Replacements in a minibinder against head decoration protein D

The target is bacteriophage lambda head decoration protein D, from Flavobacteriaceae.

Target sequence: MSQVNLDGTPKEISTDNDSIVIKEVLIDIPGGKSLDVSGYTPTDVIKAGHIIIEETATGELKPLNVTDDEYVSLPSLHTYKGVLIATVLKSKPLASVMLSGDVNEAASPYPVPSGAKTALTHILFTQD

Starting binder sequence: SKEERLRREFNRRYKAGDKELFKELEEELKGVSSLEEKERMLERYQEKRAKLKREIEEYLRQQ

Co-folded model of the target and the binder:
């Protein structure tokens, strides 16, 4: 059983399969936050471990887009924000985002860009 | 160490198998417009991933 928040909305709990990539969540944006998926093109499913970015002017959270199984460059006026905790559908993009914690990079959906690892100083990316 | 080798082998096998399961899910989702049907497909994909994990763990336990 993953963490449960007794004083608020229950923390979204990864399935056992998402726990292979999401090893520990220390700080998150709680579930129910809608991702802006309008620019995400490759699939109807966004897997746990996906890199989440933030548009600086709006605070809007988005999955970093992917082309040919690799993350695209960080778009202008965006920052790396965190990592998607649970696999979601684009048609129901209600998500929890890890801000601090431990990620098994070897099991991540796509190779994590070095810029993301540099910017996400509170997330440990391991190879196991 | 043996533990490190097993973890690397698990991650390699799991990532490869999950990639194939995800391709299957992507094909199944084509032409599907119902959110309810998409959720069932995602649930089946998650069940297949759980089975994949158990099969790899079983295999590696025997090594």
């Amino acid at each position: 059983m993953s963490q449960v928040n007794l004083d608020g909305t229950p923390k979204e709990i990864s399935t056992d399969n998402d726990s292979i990539v999401i090893k520990e969540v220390l700080i998150d944006i709680p579930g129910g936050k809608s991702l802006d998926v309008s620019g995400y093109t490759p699939t109807d499913v966004i897997k746990a471990g996906h890199i989440i970015i933030e548009e600086t002017a709006t605070g809007e959270l988005k999955p970093l887009n992917v082309t040919d199984d690799e993350y695209v460059s960080l778009p202008s006026l965006h920052t790396y924000k965190g990592v998607l905790i649970a696999t979601v559908l684009k048609s129901k993009p209600l998500a929890s985002v890890m801000l601090s914690g431990d990620v098994n990079e070897a099991a991540s959906p796509y190779p994590v860009p070095s810029g993301a690892k540099t910017a996400l100083t509170h997330i440990l990316f391991t190879q196991d | 160490s043996k533990e490190e080798r097993l973890r690397r082998e698990f991650n390699r096998r799991y990532k490869a198998g999950d990639k194939e399961l995800f391709k299957e899910l992507e094909e199944e989702l084509k032409g599907v417009s119902s959110l309810e049907e998409k959720e069932r497909m995602l649930e089946r994909y998650q069940e297949k991933r759980a089975k994949l994990k158990r099969e790899i763990e079983e295999y590696l336990r025997q090594q």

All structures and binding outcomes here are computed predictions, with no experimental measurement behind them.

1. Evaluate the binder replacement N11→K against the parent (the best design so far, here the starting one): is it predicted to be a better binder, a worse binder, or equivalent? Result: A much worse binder in the prediction, so the parent stays. N11, in the first helix, hydrogen-bonds to target N104 and the backbone of target Q127, and rests against target A106. The lysine variant cannot be placed reliably on the target. A short amide that both donates and accepts hydrogen bonds probably fits here better than a long, charged side chain.

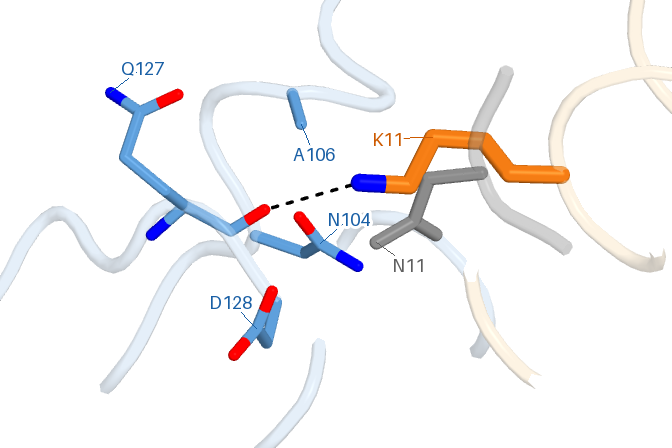
N11→K near target N104, A106 and Q127, with the old side chain in gray, the new one in orange and target residues in blue. Here and below, any dashes link polar atoms that lie close in one sampled model; the description keeps to bonds found in a majority of the models.

2. Relative to the parent, is the Y14→S variant predicted to bind more tightly or more loosely? Result: More loosely, by prediction, and it is dropped. Serine still meets target I20 from the first helix, as tyrosine does. Binder K15 gains a hydrogen bond to the backbone of target A106, while binder N11 stops packing against that residue. The likely cost is size, since serine covers much less of a hydrophobic isoleucine than an aromatic ring can.

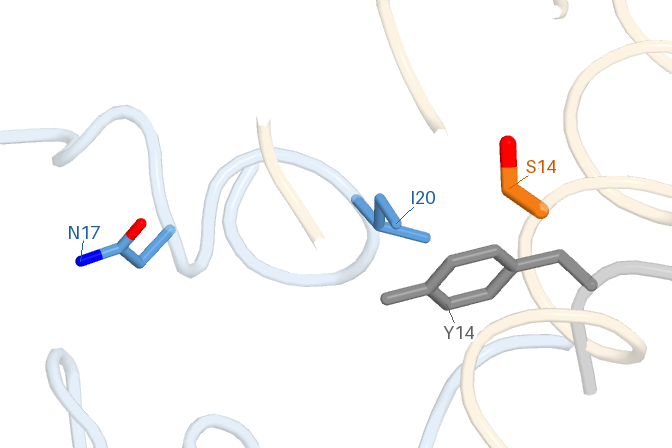
Y14→S beside target N17 and I20.

3. With K19→N/K53→F, is the binder expected to become less sticky toward the target? Result: Yes, it is predicted to be less sticky, and neither replacement is kept. In the first helix, K19 has no lasting target contact, and asparagine only grazes target K47. In the second helix, K53 lies against target I20, whereas phenylalanine merely brushes target N17. Binder R7 also loses its salt bridge to target D128. Giving up I20 may matter, but the two replacements are not tested separately.

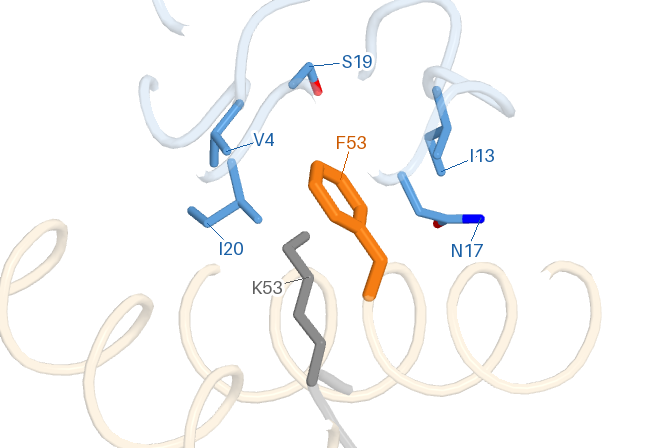
K53→F with target N17, S19 and I20 among the surrounding residues.

4. Does E26→R improve or worsen predicted binding? Result: It worsens predicted binding greatly, and the parent stands. E26, late in the first helix, packs against target T43. With arginine there, no dependable arrangement of the complex emerges. The replacement lengthens the side chain and reverses its charge, and either change could be unwelcome; the original contact does not tell which.

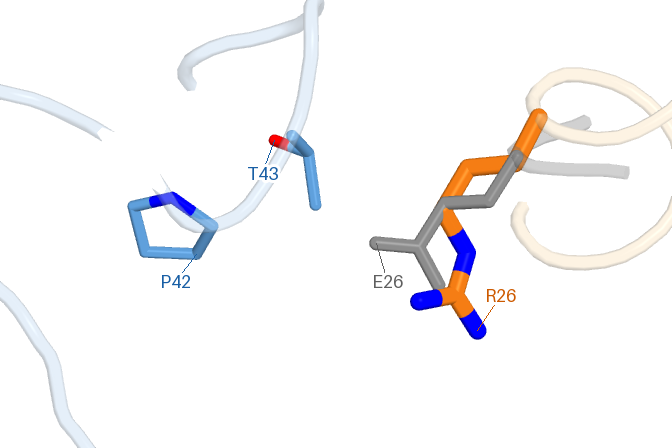
E26→R next to target P42 and T43.

5. Evaluate D18→T/L42→M: do the predictions make it a better binder, a worse binder, or equivalent? Result: A far worse binder as computed, so both replacements are discarded. Binder D18, in the first helix, forms a salt bridge with target K47, and L42, in the second, packs against target L89. The variant's position on the target is uncertain. Threonine cannot supply the charge for that bridge, and methionine changes the shape of a hydrophobic contact. Either or both could be responsible.

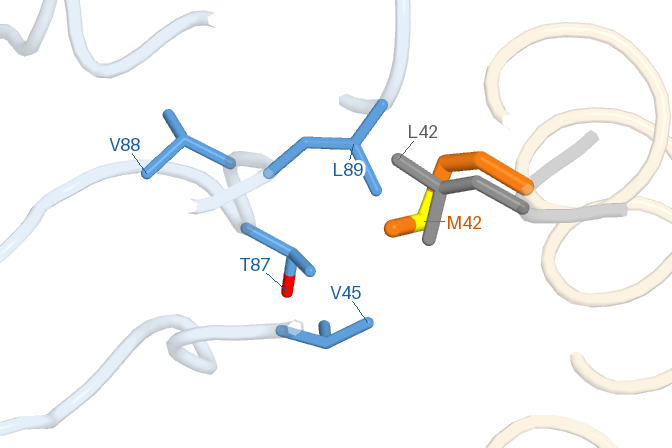
L42→M among target V45, T87, V88 and L89.

6. Is the K15→Y/K38→L variant modelled as a tighter or a looser binder than the parent? Result: Much looser in the model, and it is set aside. K15, in the first helix, only skims target A106 and S108, while K38, in the second, lies against target L89. The variant finds no convincing way to dock. Leucine might seem a natural partner for L89, but lysine already offers a nonpolar stem, along with a charged tip that tolerates water. The effect of losing it cannot be separated from that of adding tyrosine.

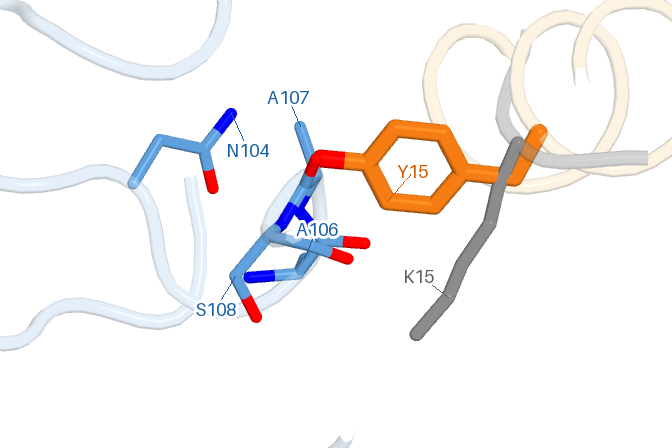
K15→Y, overlaid on the parent's pose, near target N104, A106, A107 and S108.

7. Does Y14→W/K53→R make the binder less sticky toward the target in the prediction? Result: No, it is predicted to be stickier, and this variant becomes the parent. Tryptophan keeps tyrosine's contact with target I20 and extends to target N17. Arginine keeps lysine's packing on target I20 and adds hydrogen bonds to target S19 and the backbone of target D16. A broader ring and a richer hydrogen-bond donor plausibly engage this short helix and its adjoining loop more fully, although the credit belongs to the pair.

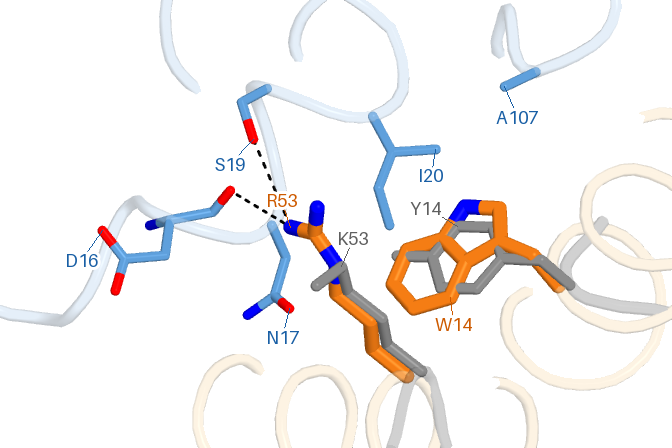
Y14→W/K53→R around target D16, N17, S19 and I20.

8. Is E43→V expected to improve or worsen binding? Result: Neither; the prediction looks about neutral, and E43 stays. Neither glutamate nor valine at this second-helix position makes a persistent contact with the target. That probably explains why swapping a charged side chain for a hydrophobic one matters so little.

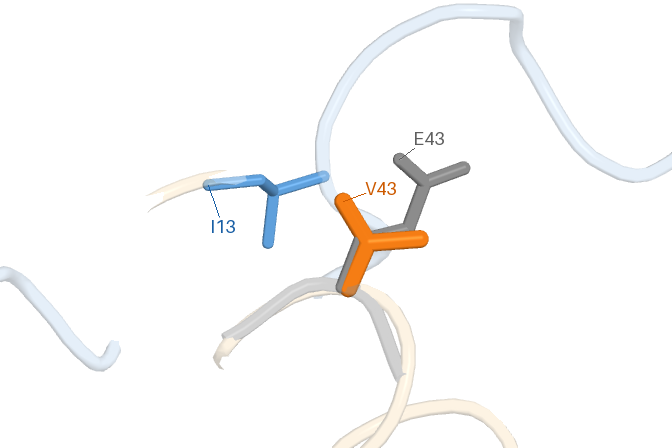
E43→V shown with target I13.

9. Evaluate W14→V/K38→Y: better, worse, or equivalent in predicted binding? Result: Far worse in predicted binding, so the parent is retained. W14 covers target N17 and I20, and in this parent K38 both packs against target L89 and forms a salt bridge with target D44. The variant has no trustworthy bound position. Valine gives up the large ring, as serine did in trial 2, and tyrosine removes the positive charge. Both are plausible costs, of unknown relative size.

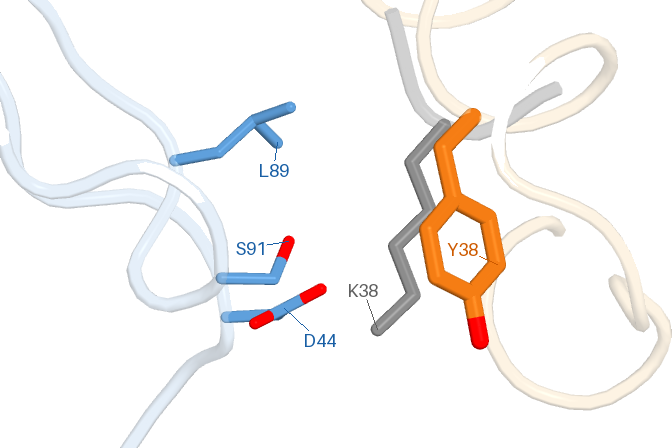
K38→Y, overlaid on the parent's pose, near target D44, L89 and S91.

10. Compared with the parent, should K38→I/E39→W give a tighter or a looser binder? Result: A much looser one is predicted, and it is not carried forward. These second-helix neighbours each form a salt bridge, K38 with target D44 and E39 with target K92, and K38 also contacts target L89. Isoleucine and tryptophan can form neither bridge, and the modelled docking becomes unreliable. This part of the target seems to favor charged partners over extra hydrophobic bulk, though neither replacement is isolated.

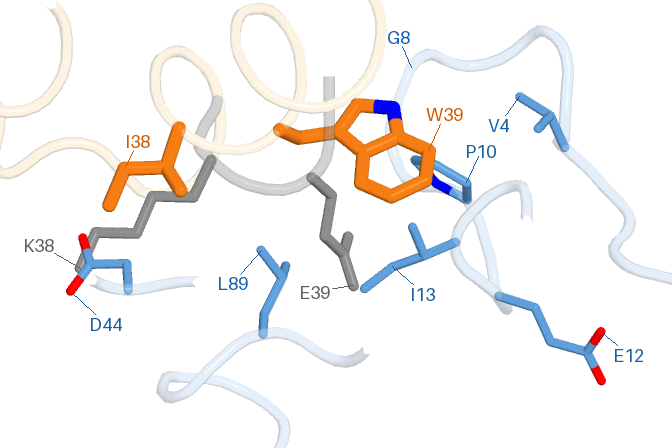
K38→I/E39→W, with target residues including I13, D44 and L89.

11. With L42→D, is the binder predicted to become less sticky? Result: Yes, far less sticky by prediction, so leucine stays. In the parent, L42 packs against both target V45 and target L89. Aspartate retains only L89, which binder E39 now contacts too. A short, charged side chain probably fills this hydrophobic spot poorly and is costly to strip of water.

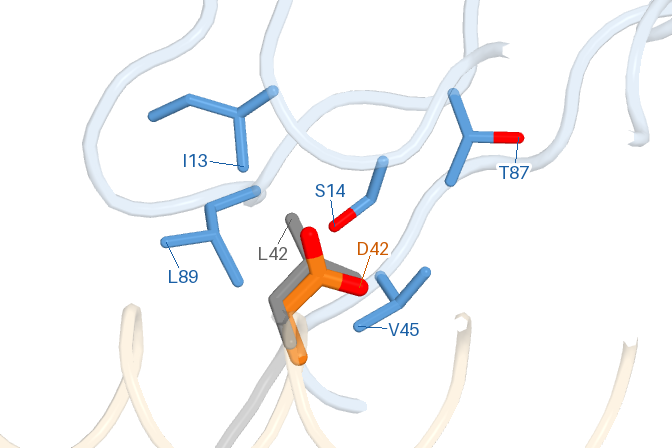
L42→D near target V45, T87 and L89.

12. Does L25→Y improve or worsen binding in the model? Result: It sharply worsens modelled binding and is rejected. L25, in the first helix, sits against target V45, and the tyrosine variant settles into no credible complex. The space beside this valine may suit a compact aliphatic side chain and leave too little room for a rigid ring with a polar tip.

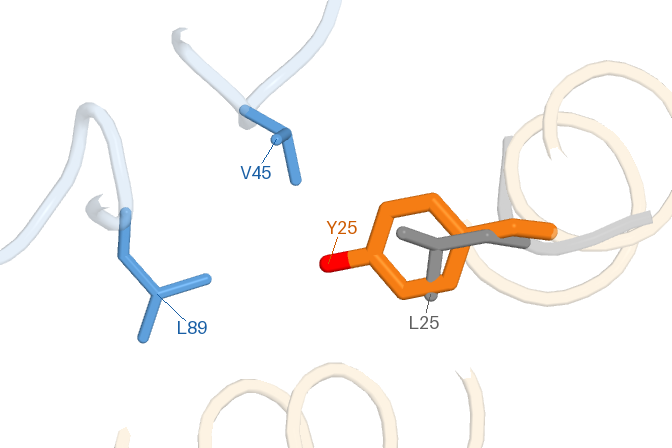
L25→Y beside target V45 and L89.

13. Evaluate L29→H: is the computed outcome a better binder, a worse binder, or an equivalent one? Result: Roughly equivalent as computed, so the parent is unchanged. L29, at the end of the first helix, makes only glancing contact with target D44 and V45, whereas histidine packs against target D44. Binder K38 gains a hydrogen bond to target S91, and binder F22 loses contact with target T43. These shifts may offset one another, or simply matter little.

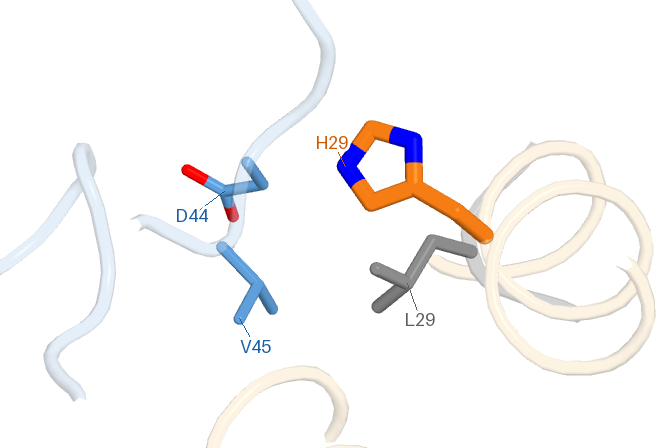
L29→H next to target D44 and V45.

14. Relative to the parent, is the R7→Q variant expected to be tighter or looser? Result: Neither; predicted affinity about matches the parent's, and R7 remains. In this parent, R7, early in the first helix, hardly reaches target D128, while glutamine rests against it. The salt bridge seen in the starting design is already absent, which may be why removing the charge costs little.

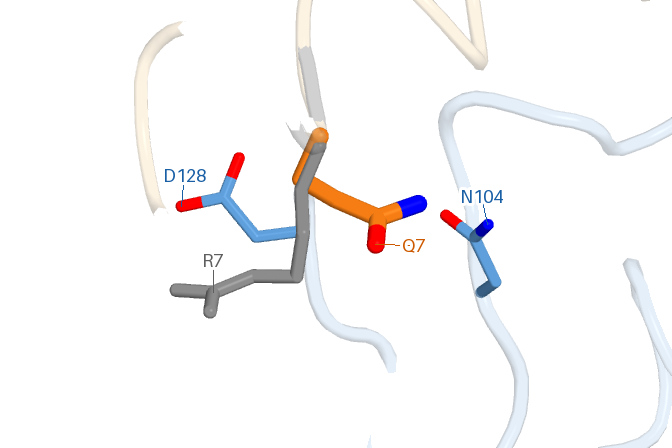
R7→Q near target N104 and D128.

15. Does the model make the L42→Q variant less sticky toward the target? Result: Yes, much less sticky in the model, and leucine is again retained. Glutamine contacts target L89 and hydrogen-bonds to the backbone of target T87, but lacks leucine's contact with target V45. Binder F22 also comes away from target T43. Because neutral glutamine fares poorly just as aspartate does, charge alone is an unlikely explanation. The position appears to need hydrophobic packing that a new hydrogen bond cannot replace.

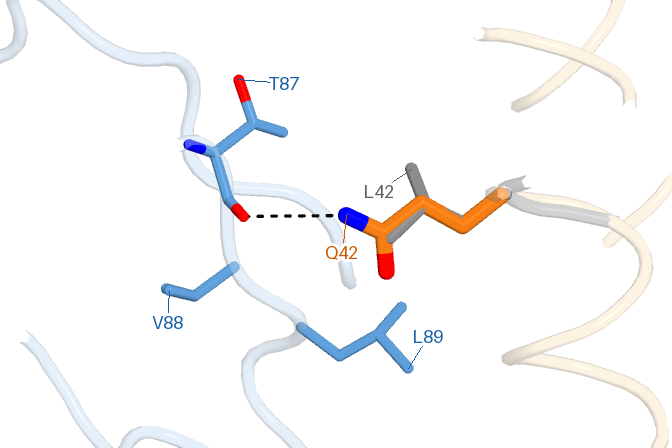
L42→Q, with the parent overlaid on the variant's pose, near target T87, V88 and L89.

16. Is L35→E predicted to improve or worsen binding? Result: It greatly improves predicted binding, and the variant becomes the parent. L35, at the start of the second helix, lies against target S91 and K92; glutamate instead hydrogen-bonds to S91. Binder E26 now packs against target D44 and hydrogen-bonds to its backbone, despite their like charges, while binder K38 loses its salt bridge to D44. A carboxylate probably suits this polar, lysine-bearing loop better than leucine does, and the neighbouring adjustments may contribute.

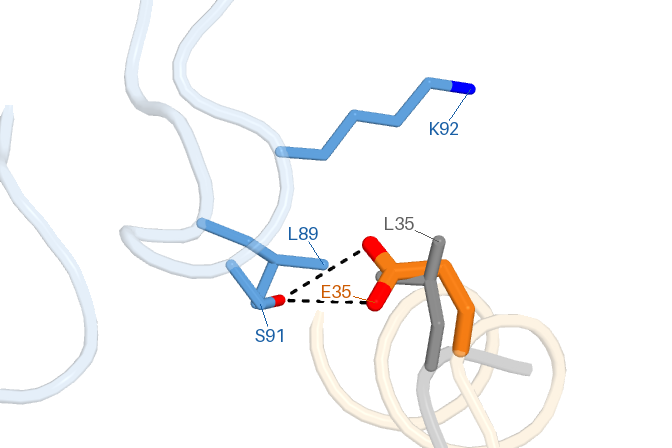
L35→E beside target L89, S91 and K92.

17. Evaluate A50→R: better binder, worse binder, or equivalent, according to the prediction? Result: About equivalent in the prediction, so alanine stays. A50, in the second helix, scarcely contacts target N17. Arginine reaches target D16 to form a salt bridge, while binder R8 loses its packing against target D128. The new bridge may add little because it competes with water, or the lost contact may cancel its benefit.

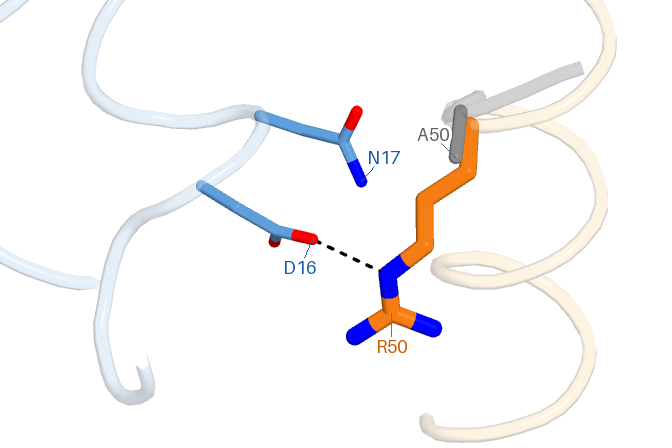
A50→R near target D16 and N17.

18. Is the Q46→E variant computed to bind more tightly or more loosely than the parent? Result: More tightly, as computed, and the replacement is kept. Glutamate preserves this second-helix position's backbone hydrogen bond with target N17 and adds a further hydrogen bond to that residue, although it sits near the like-charged target D18. Binder F10 now packs against target V4, and binder E57 lies against target N5 and hydrogen-bonds to its backbone. The firmer hold on N17 and the added contact with the target's N-terminal stretch plausibly outweigh the repulsion.

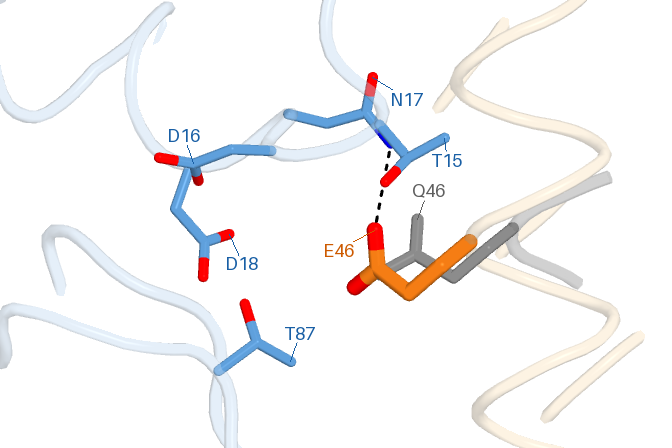
Q46→E among target T15, D16, N17, D18 and T87.

The best design overall carries Y14→W/L35→E/Q46→E/K53→R. It is predicted to bind far better than the starting design, and its interface is modelled with confidence.

Final binder sequence: SKEERLRREFNRRWKAGDKELFKELEEELKGVSSEEEKERMLERYEEKRAKLRREIEEYLRQQ

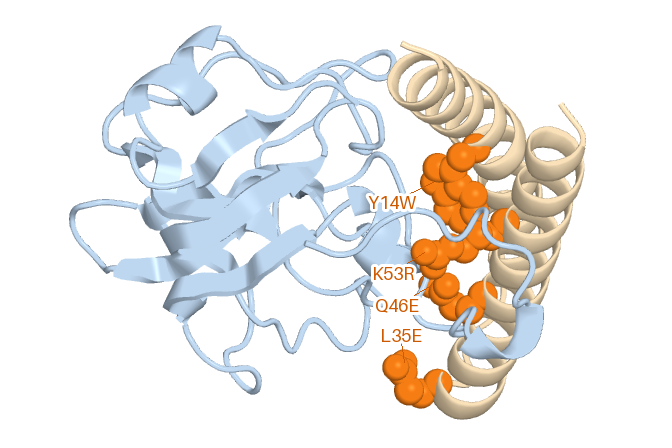
The whole final complex, with the target in pale blue, the binder in pale orange and side chains that differ from the start as orange spheres.

For this target, the predictions favor a binder that covers two hydrophobic patches and meets their surroundings with well-placed polar groups. Target I20 takes binder F10, W14 and R53, with a large aromatic at 14 and arginine at 53 favored as a pair. Target V45 and L89 take binder F22, L25, K38 and L42, and leucine is preferred over the alternatives tried at 25 and 42.

Around these patches, the predictions favor asparagine at binder position 11 for target N104, and glutamates at 26 for the loop around target T43, at 35 for target S91 and at 46 for target N17. Binder D18 and E39 pair with target K47 and K92, and binder R49 pairs with target D18. These and K38 seem worth keeping, though D18, K38 and E39 are only replaced in combination and R49 is untested. Binder positions 7, 29, 43 and 50 tolerate the replacements tried, with no clear predicted gain.

The predictions argue against a small side chain at binder position 14, a polar one at 42, tyrosine at 25, lysine at 11 and arginine at 26. They also discourage trading the charged residues at 38 and 39 for hydrophobic bulk, or giving up hydrophobic packing for the sake of a new hydrogen bond at 42.